# Editing a minibinder against the methyltransferase YacO

The target is YacO, a putative TrmH family tRNA/rRNA methyltransferase from Amoebophilaceae.

Target sequence: MSSFAKNKKASATPLSLIFGCRAVIETILAGQTIEKIFFQKNKIAPGKEVYNLVCKYEIPFSYVPIQKLERMTRGNHQGVVAVLSPIGFTPLNQVVQATFEKGKAPLIVVLDGVTDVHNIGAIARTALCMGVDGLVLPTKGSAMLAGAAMKTSAGALATLPICRVTDLQKALHYLQESGLNILACDAQAKEVLHTVDCKLPIALILGGEEVGIAVKHLSVATQHICIPMQGPIASFNVSVAAGIILYEVFRQRFL

Starting binder sequence: MKVEEVKRLIGDEIYEVEYEGKTFLGRPLYVSEDGEILWVLRVDKKNRRSYSVEIEAVKIRKV

Structure prediction before any mutation:
């Protein structure tokens, strides 16, 4: 019996969890970063104050059956479990302003519909290496970055400023009004990557592989650019496209 | 212009910017770390874009 237990790898540190309404409220008010909150489906009373804070601070959440909460913790969860995040989320306006104050042209990457955690991790790793100042993610689809995305990022998600936003179009308008030229990568665009002036303040939009960049976000783009390609495959993987574009920015700015 | 003159213009105001024989309306954004470049948001076109202007060569006036 004991030798059988020893063959099991020592319990991986579980996700850092807080449970119970009061503890979750206190955690939010103390400014601790939360990856996601799970509310018990069909439980009426204890969630209202937590829910109001979740909406105020734009914390991702979902409603789940009690069985899921019970698999997450044996403690008295009172219908609420929060997953803590090692990712320090930063307001987008703070990232942009701080970058300008250093005398640096901001470089922001905006993910539109990029939901594969391995792609997010790879993009974050490349972004950190290439001097990206902030990575913008919609609140929906950014949940659970602490796991596989963090591992794929080689820890970059804990270092690179990550900006969660509830309205990507408003974030893009803010970036445009702040003076960032908004580049949309589009294989059909006529403007080629290497002809773009990458020394200017830039926000780069990357789209999901199935749907691409939403039309309402494309309408905010200052320029549509393509990466010249050869051969029968129509597009790069989004993380590879990010690498190519960000290296060109790095080349123009530093080489 | 001189870097200190340009730095006082950074903010929310719109100015007339003369550079390389062209004149446009712009909002000064910030000065590069080396003090040579000013980024300006051009606001007199519907597709607003930022541009780099050399501080030594640019002239900026109130509208």
């Amino acid at each position: 019996m004991s030798s059988f237990a020893k063959n099991k790898k020592a319990s991986a540190t579980p996700l850092s969890l807080i449970f119970g309404c009061r503890a979750v409220i206190e955690t939010i008010l103390a400014g601790q970063t939360i990856e996601k909150i799970f509310f018990q489906k069909n439980k009426i009373a204890p969630g209202k104050e937590v829910y109001n804070l979740v909406c105020k601070y734009e914390i991702p959440f979902s409603y789940v059956p009690i069985q899921k909460l019970e698999r997450m913790t044996r403690g008295n969860h009172q219908g609420v479990v929060a997953v803590l995040s090692p990712i320090g989320f930063t307001p987008l306006n703070q990232v942009v302003q701080a970058t300008f104050e250093k005398g640096k042209a901001p470089l922001i990457v905006v993910l539109d519909g990029v939901t594969d955690v391995h792609n997010i991790g790879a993009i974050a790793r490349t972004a950190l290496c290439m001097g990206v100042d902030g990575l913008v993610l919609p609140t929906k689809g950014s949940a659970m970055l602490a796991g596989a995305a963090m591992k794929t990022s080689a820890g970059a998600l804990a270092t690179l400023p990550i900006c969660r936003v509830t309205d990507l179009q408003k974030a893009l308008h803010y970036l445009q009004e702040s003076g960032l030229n908004i580049l949309a990568c589009d294989a059909q665009a006529k403007e080629v990557l290497h002809t773009v002036d990458c020394k200017l303040p830039i926000a780069l939009i990357l789209g999901g592989e199935e749907v691409g960049i939403a039309v309402k976000h494309l309408s905010v783009a200052t320029q549509h650019i393509c990466i010249p390609m050869q051969g029968p495959i129509a597009s790069f993987n989004v993380s590879v496209a990010a690498g190519i574009i960000l290296y060109e920015v790095f080349r123009q700015r530093f080489l | 212009m001189k870097v200190e003159e340009v730095k006082r213009l950074i903010g929310d105001e719109i100015y007339e910017v003369e550079y390389e024989g062209k004149t446009f309306l712009g909002r000064p954004l910030y000065v590069s770390e080396d003090g040579e470049i000013l980024w300006v948001l051009r606001v007199d076109k519907k597709n607003r874009r930022s541009y780099s202007v050399e501080i030594e060569a640019v002239k900026i006036r109130k509208v």

However plausible they look, all structures and binding effects here are computed, not measured.

## 1. W39I

The binder's W39, on strand 3, nestles against target F100, G103, K104, A105 and P201. Is W39I likely to hurt the interaction?

Result: Yes, it is predicted to hurt badly. The mutant finds no reliable placement, probably because isoleucine cannot cover the surface that the broad indole ring does. The starting design remains the parent sequence.

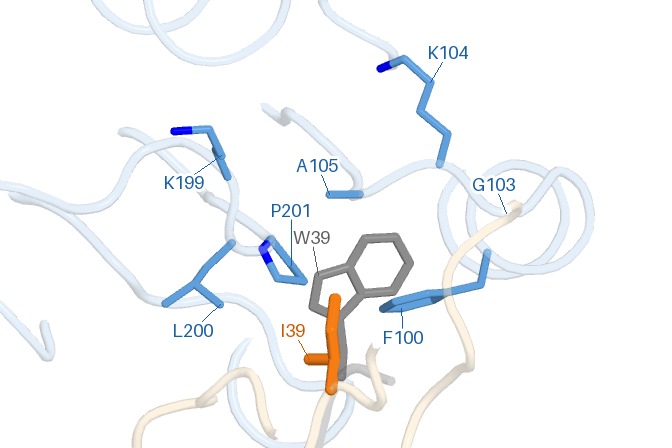
W39I near target F100, K104 and P201, with the old side chain gray, the new one orange and target residues blue. The close-ups each come from a single predicted structure, whose polar contacts are dashed; the description keeps to bonds found in a majority of the models.

## 2. R27N + K45R

Binder R27, on strand 2, hydrogen-bonds to the backbone of target E177, while loop residue K45 has no lasting contact. What would you expect R27N + K45R to do to binding?

Result: Strengthen it, by prediction, and both edits enter the parent sequence. Neither new residue holds the target, but the binder shifts. Its L29 moves from target G179 to S178, its Y30 from E101 to Q97, and its E33 backbone bond from G103 to E101. Releasing E177 may allow a better fit, though this mutant cannot separate the edits.

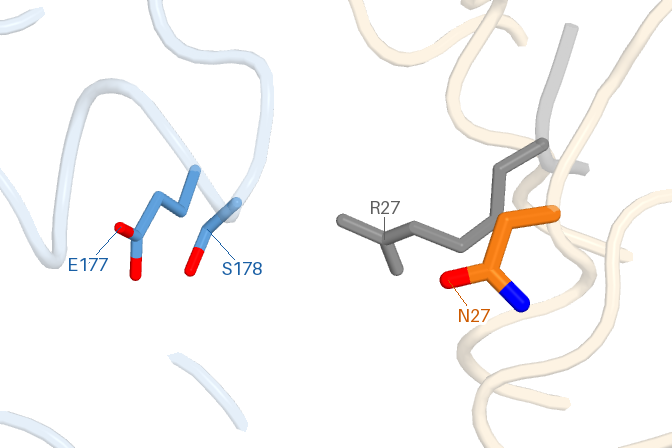
R27N near target E177 and S178.

## 3. W39E + Y51L

Binder W39 keeps its packing and now also hydrogen-bonds to the backbone of target F100. Binder Y51, on strand 4, rests on target L200. What is the expected effect of W39E + Y51L?

Result: Binding is expected to fall sharply. No convincing complex forms. A carboxylate probably suits the largely nonpolar tryptophan site poorly, and losing the tyrosine may add to the cost.

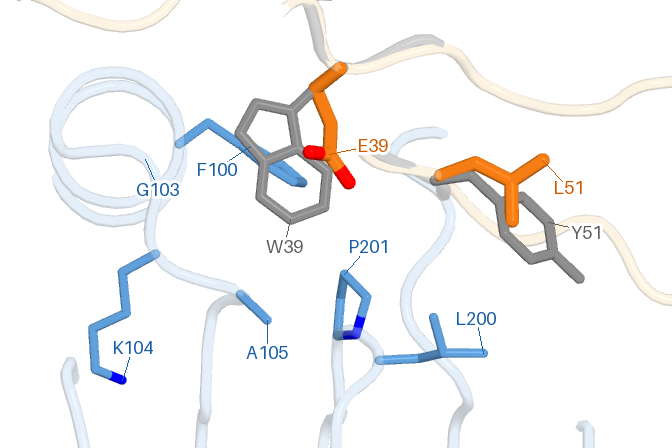
W39E + Y51L overlaid on the parent's pose, near target F100, L200 and P201.

## 4. E33K

Binder loop residue E33 lies against target E101, sharing a backbone hydrogen bond but bringing two negative charges together. Does E33K help, hurt or do nothing?

Result: It helps predicted binding and joins the parent sequence. Lysine keeps the bond and the packing. No salt bridge appears, so relief of repulsion is the likely benefit.

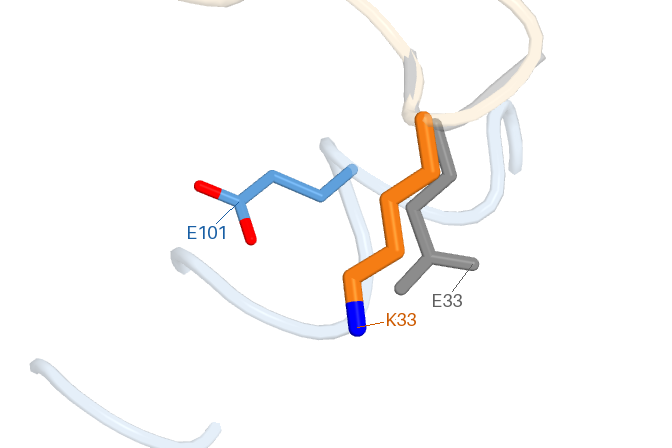
E33K beside target E101.

## 5. N27R

Binder N27 stays clear of the target. Does restoring arginine with N27R hurt binding?

Result: Yes, modelled binding weakens. Arginine regains its bond to the backbone of target E177, while binder L29 leaves target S178. An added hydrogen bond can apparently cost more in nearby packing than it returns, which suggests R27N contributed to mutant 2's gain.

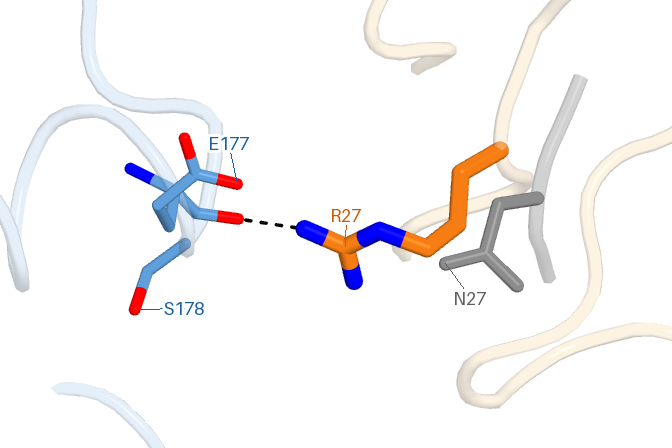
N27R near target E177 and S178.

## 6. L9E + S50V

Binder L9, in helix 1, is outside the interface. Binder S50, on strand 4, sits against target F100 and G179 and hydrogen-bonds to the S178 and G179 backbones. Is L9E + S50V affinity-enhancing, affinity-reducing or neutral?

Result: Strongly affinity-reducing, as computed. Valine keeps the packing and the G179 bond but has no hydroxyl for S178. Binder L29 also loses target S178, and binder W39 loses P201. Valine may crowd the site, or glutamate may unsettle the binder's helix.

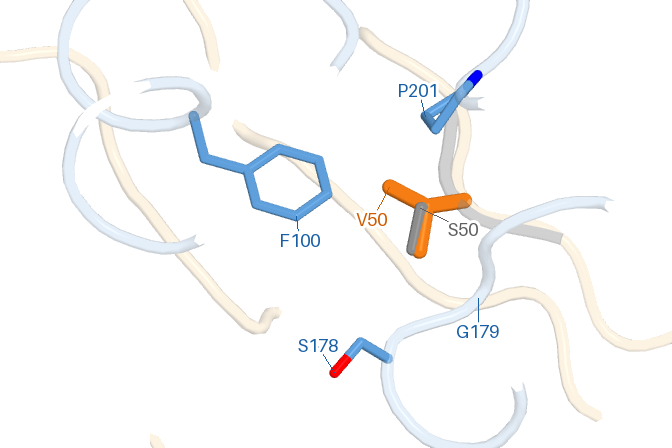
S50V among target F100, S178, G179 and P201.

## 7. R49T

Binder R49, on strand 4, leans on target N181 and hydrogen-bonds to it. Is R49T likely to damage the interaction?

Result: No, predicted binding stays about the same, and the parent sequence keeps arginine. Threonine meets target L200 instead, perhaps offsetting the lost contacts.

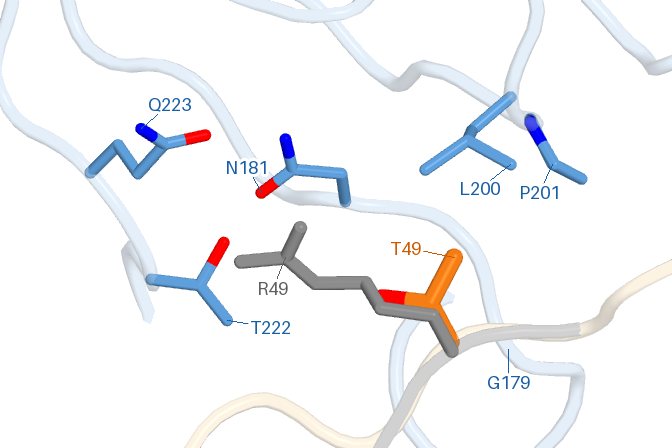
R49T near target N181 and L200.

## 8. N47L

Binder loop residue N47 only grazes target T222. What, if anything, should N47L do to binding strength?

Result: Next to nothing is predicted, so the edit is not kept. Leucine settles against T222, but this peripheral contact seems to be worth little.

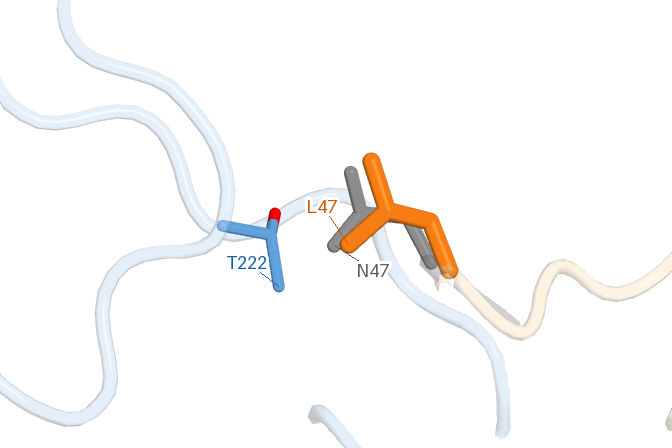
N47L beside target T222.

## 9. K33H + L41T

Binder K33 packs against target E101 and bonds to its backbone. Binder L41, on strand 3, brushes target E177, S178 and G179. What effect do you expect from K33H + L41T?

Result: Much weaker binding is expected, with no dependable docked arrangement. Histidine is mostly uncharged, and threonine offers less nonpolar surface than leucine. Either change could be responsible.

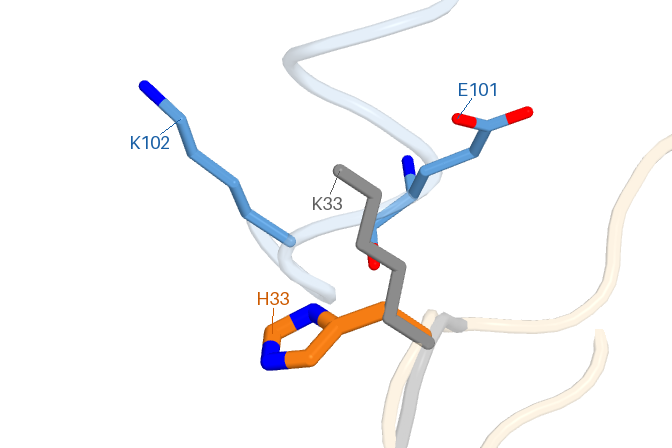
K33H overlaid on the parent's pose, near target E101 and K102.

## 10. L29D + R49A + S50A

Binder L29, on strand 2, rests on target S178. The binder's R49 bonds to target N181, and its S50 to S178 and G179. How would you rate L29D + R49A + S50A: helpful, harmful or neutral?

Result: Very harmful to predicted binding. Binder D29 loses contact, A49 only skims target G179 and L200, and A50 keeps serine's contacts except the S178 bond. Since position 49 tolerates threonine, losing both holds on S178 is a plausible cause.

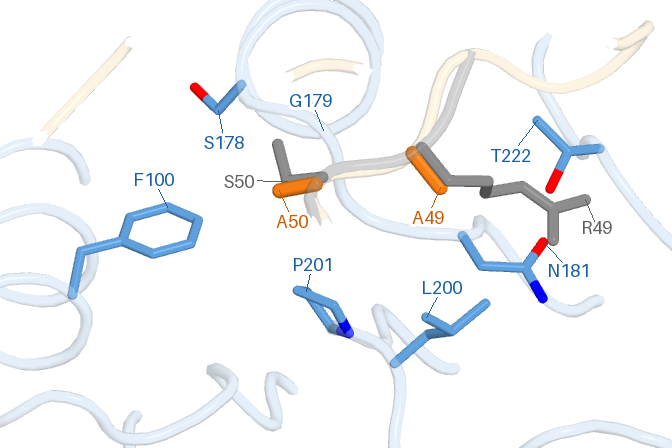
R49A + S50A near target F100, S178, G179 and N181.

## 11. S32A + K33Q

Binder loop residue S32 lightly touches target F100, E101 and G103, and its neighbor K33 holds E101. Does S32A + K33Q hurt binding?

Result: Yes, severely in the prediction. Binder A32 just reaches target G103, and Q33 moves its backbone bond there. The binder's L29 and Y30 return to their starting contacts, its L41 settles on target G179, and its W39 loses the F100 hydrogen bond. The pair seems to undo the shift seen in mutant 2.

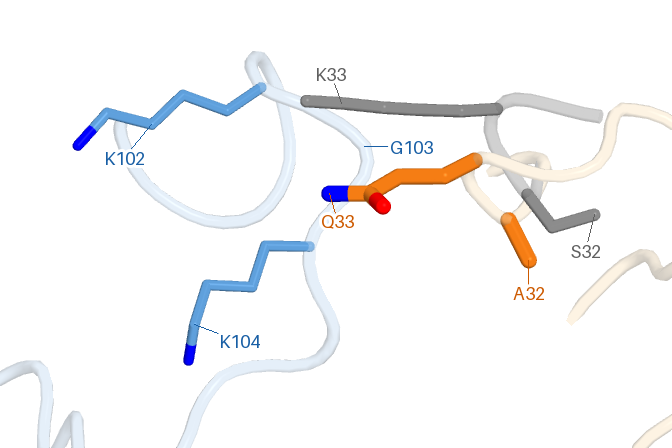
S32A + K33Q near target K102, G103 and K104, with the old binder overlaid on the new pose.

## 12. L41V

Binder L41 makes only glancing contact with target E177, S178 and G179. Would you class L41V as raising affinity, lowering it or neutral?

Result: Neutral, as modelled, so leucine stays. Valine fits against S178 and G179, suggesting that either aliphatic side chain serves here.

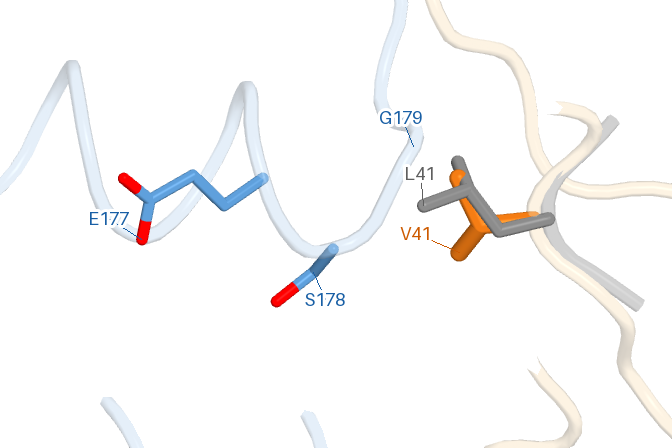
L41V near target E177, S178 and G179.

## 13. Y30M + R49Q

Binder Y30, on strand 2, lies across Q97 and F100 of a target helix, while binder R49 engages N181. Is Y30M + R49Q likely to harm the interaction?

Result: Yes, a large loss is predicted. Methionine contacts target F100 and E101, leaving Q97. Glutamine bonds to the target's G179 and P201 backbones and touches L200. Binder N47 gains target T222, but binder L29 loses S178. Given position 49's earlier tolerance, the missing aromatic ring is the likelier cause, though unproven.

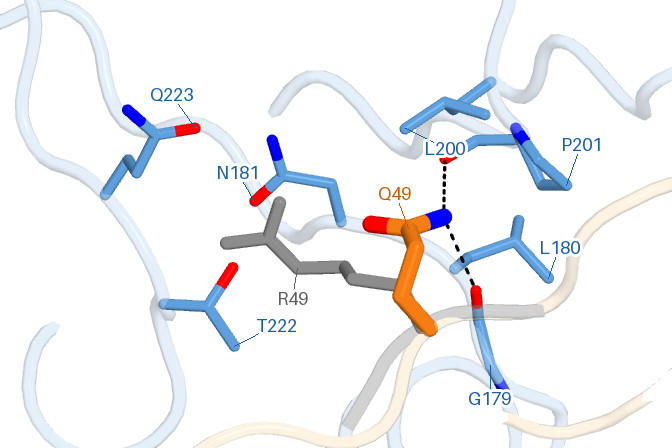
R49Q near target G179, N181, L200 and P201.

## 14. S32V + L41Q + S50Q

Binder S32 and L41 touch the target faintly, whereas S50 is tucked against target F100, S178 and G179. What should S32V + L41Q + S50Q do to binding?

Result: Weaken it greatly, by prediction. No trustworthy pose emerges. Glutamine may be too long for position 50, but the other edits could also matter.

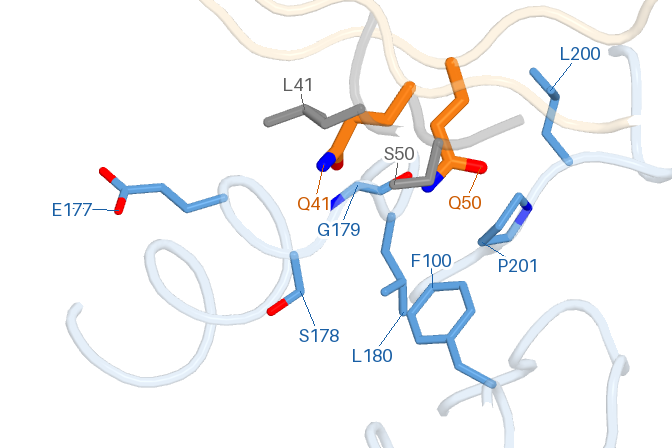
L41Q + S50Q near target F100, E177, S178 and G179.

## 15. S32A + R49E

Binder S32 skims target F100, E101 and G103, and binder R49 bonds to N181. In brief, what effect should S32A + R49E have?

Result: Binding is expected to diminish steeply, and the mutant cannot be placed with confidence. Charge reversal may be responsible, but S32A also appears in mutant 11, so the serine could matter more than its contacts suggest.

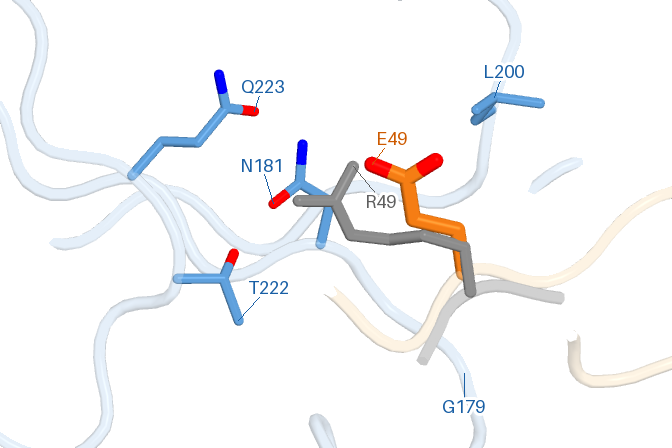
R49E near target N181, L200 and Q223.

## 16. W39I + R48T + S50V

Binder W39 and S50 both press on target F100, while binder loop residue R48 grazes Q176 and G179. Is W39I + R48T + S50V a help, a hindrance or neither?

Result: A major hindrance to computed binding, leaving no well-defined complex. W39I alone is very costly in mutant 1 and probably suffices here.

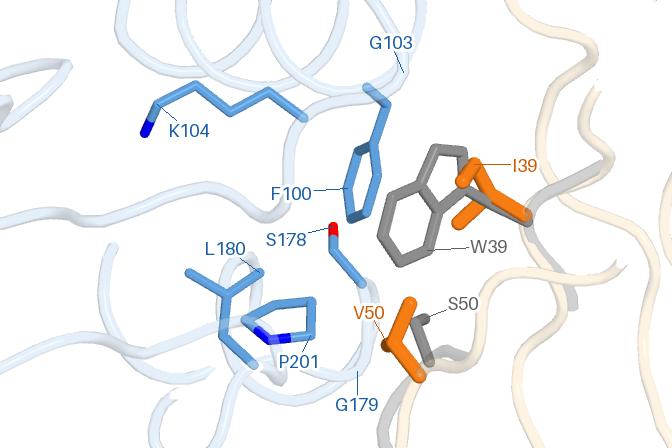
W39I + S50V overlaid on the parent's pose, near target F100, G179 and P201.

## 17. N47D

Binder N47 has only its faint contact with target T222. Does N47D hurt binding?

Result: Yes, predicted binding is far weaker. Aspartate makes no lasting contact, and binder R49 gains a hydrogen bond to target Q223. These contacts do not explain the drop. Because leucine is tolerated here, the negative charge is the natural suspect.

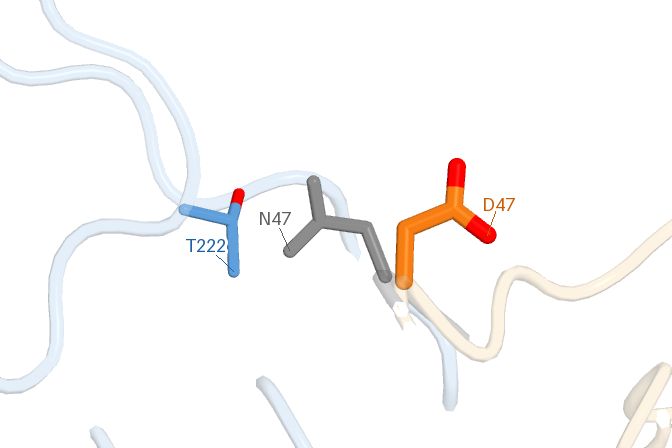
N47D beside target T222.

## 18. S52A + V53A + E56S

Binder S52 and V53, on strand 4, and E56, in a loop, have no persistent contact with the target. Is S52A + V53A + E56S affinity-enhancing, affinity-reducing or neutral?

Result: Affinity-enhancing, as predicted, and all three edits are kept. The new residues also stay off the target, so contacts offer no explanation. An indirect effect on the binder's shape or charge is possible.

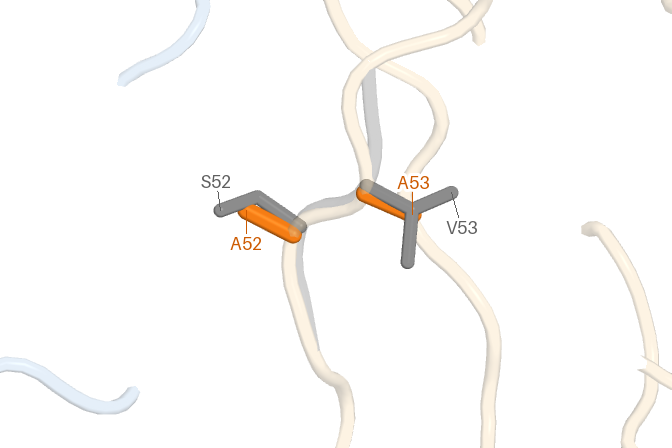
S52A + V53A, with no target residue close enough to draw.

## What this target wants

Mutant 18 is the best design overall, with far better predicted binding than the start. It carries R27N + E33K + K45R + S52A + V53A + E56S.

Final binder sequence: MKVEEVKRLIGDEIYEVEYEGKTFLGNPLYVSKDGEILWVLRVDRKNRRSYAAEISAVKIRKV

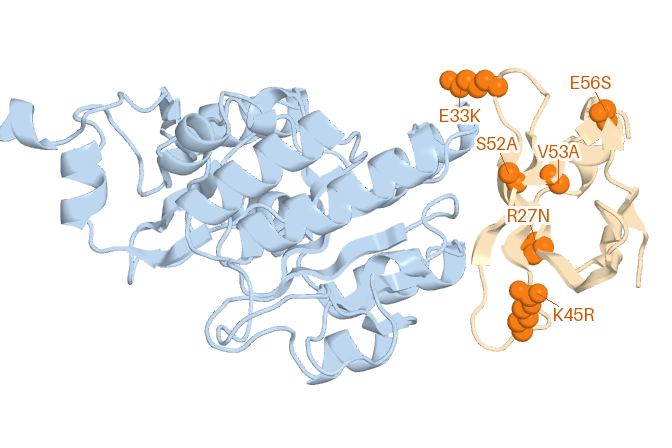
The final complex, with the target pale blue, the binder pale orange and side chains that differ from the start as orange spheres.

The predictions favor tryptophan at binder position 39, spanning target F100, G103, K104, A105 and P201. They prefer lysine to glutamate at 33, beside target E101, and asparagine to arginine at 27, apparently letting binder L29 rest on target S178.

Combined edits suggest, less firmly, keeping that leucine, an aromatic ring at 30 against target Q97 and F100, and a small hydroxyl side chain at 50 for the target's S178 backbone. Binder Y51 covers target L200, though its contribution is never isolated.

The predictions leave room for valine at binder position 41, leucine at 47 and threonine at 49. They argue against shrinking W39, placing an acid at 33 or 47, and adding hydrogen bonds at the expense of the packing around target F100 and S178.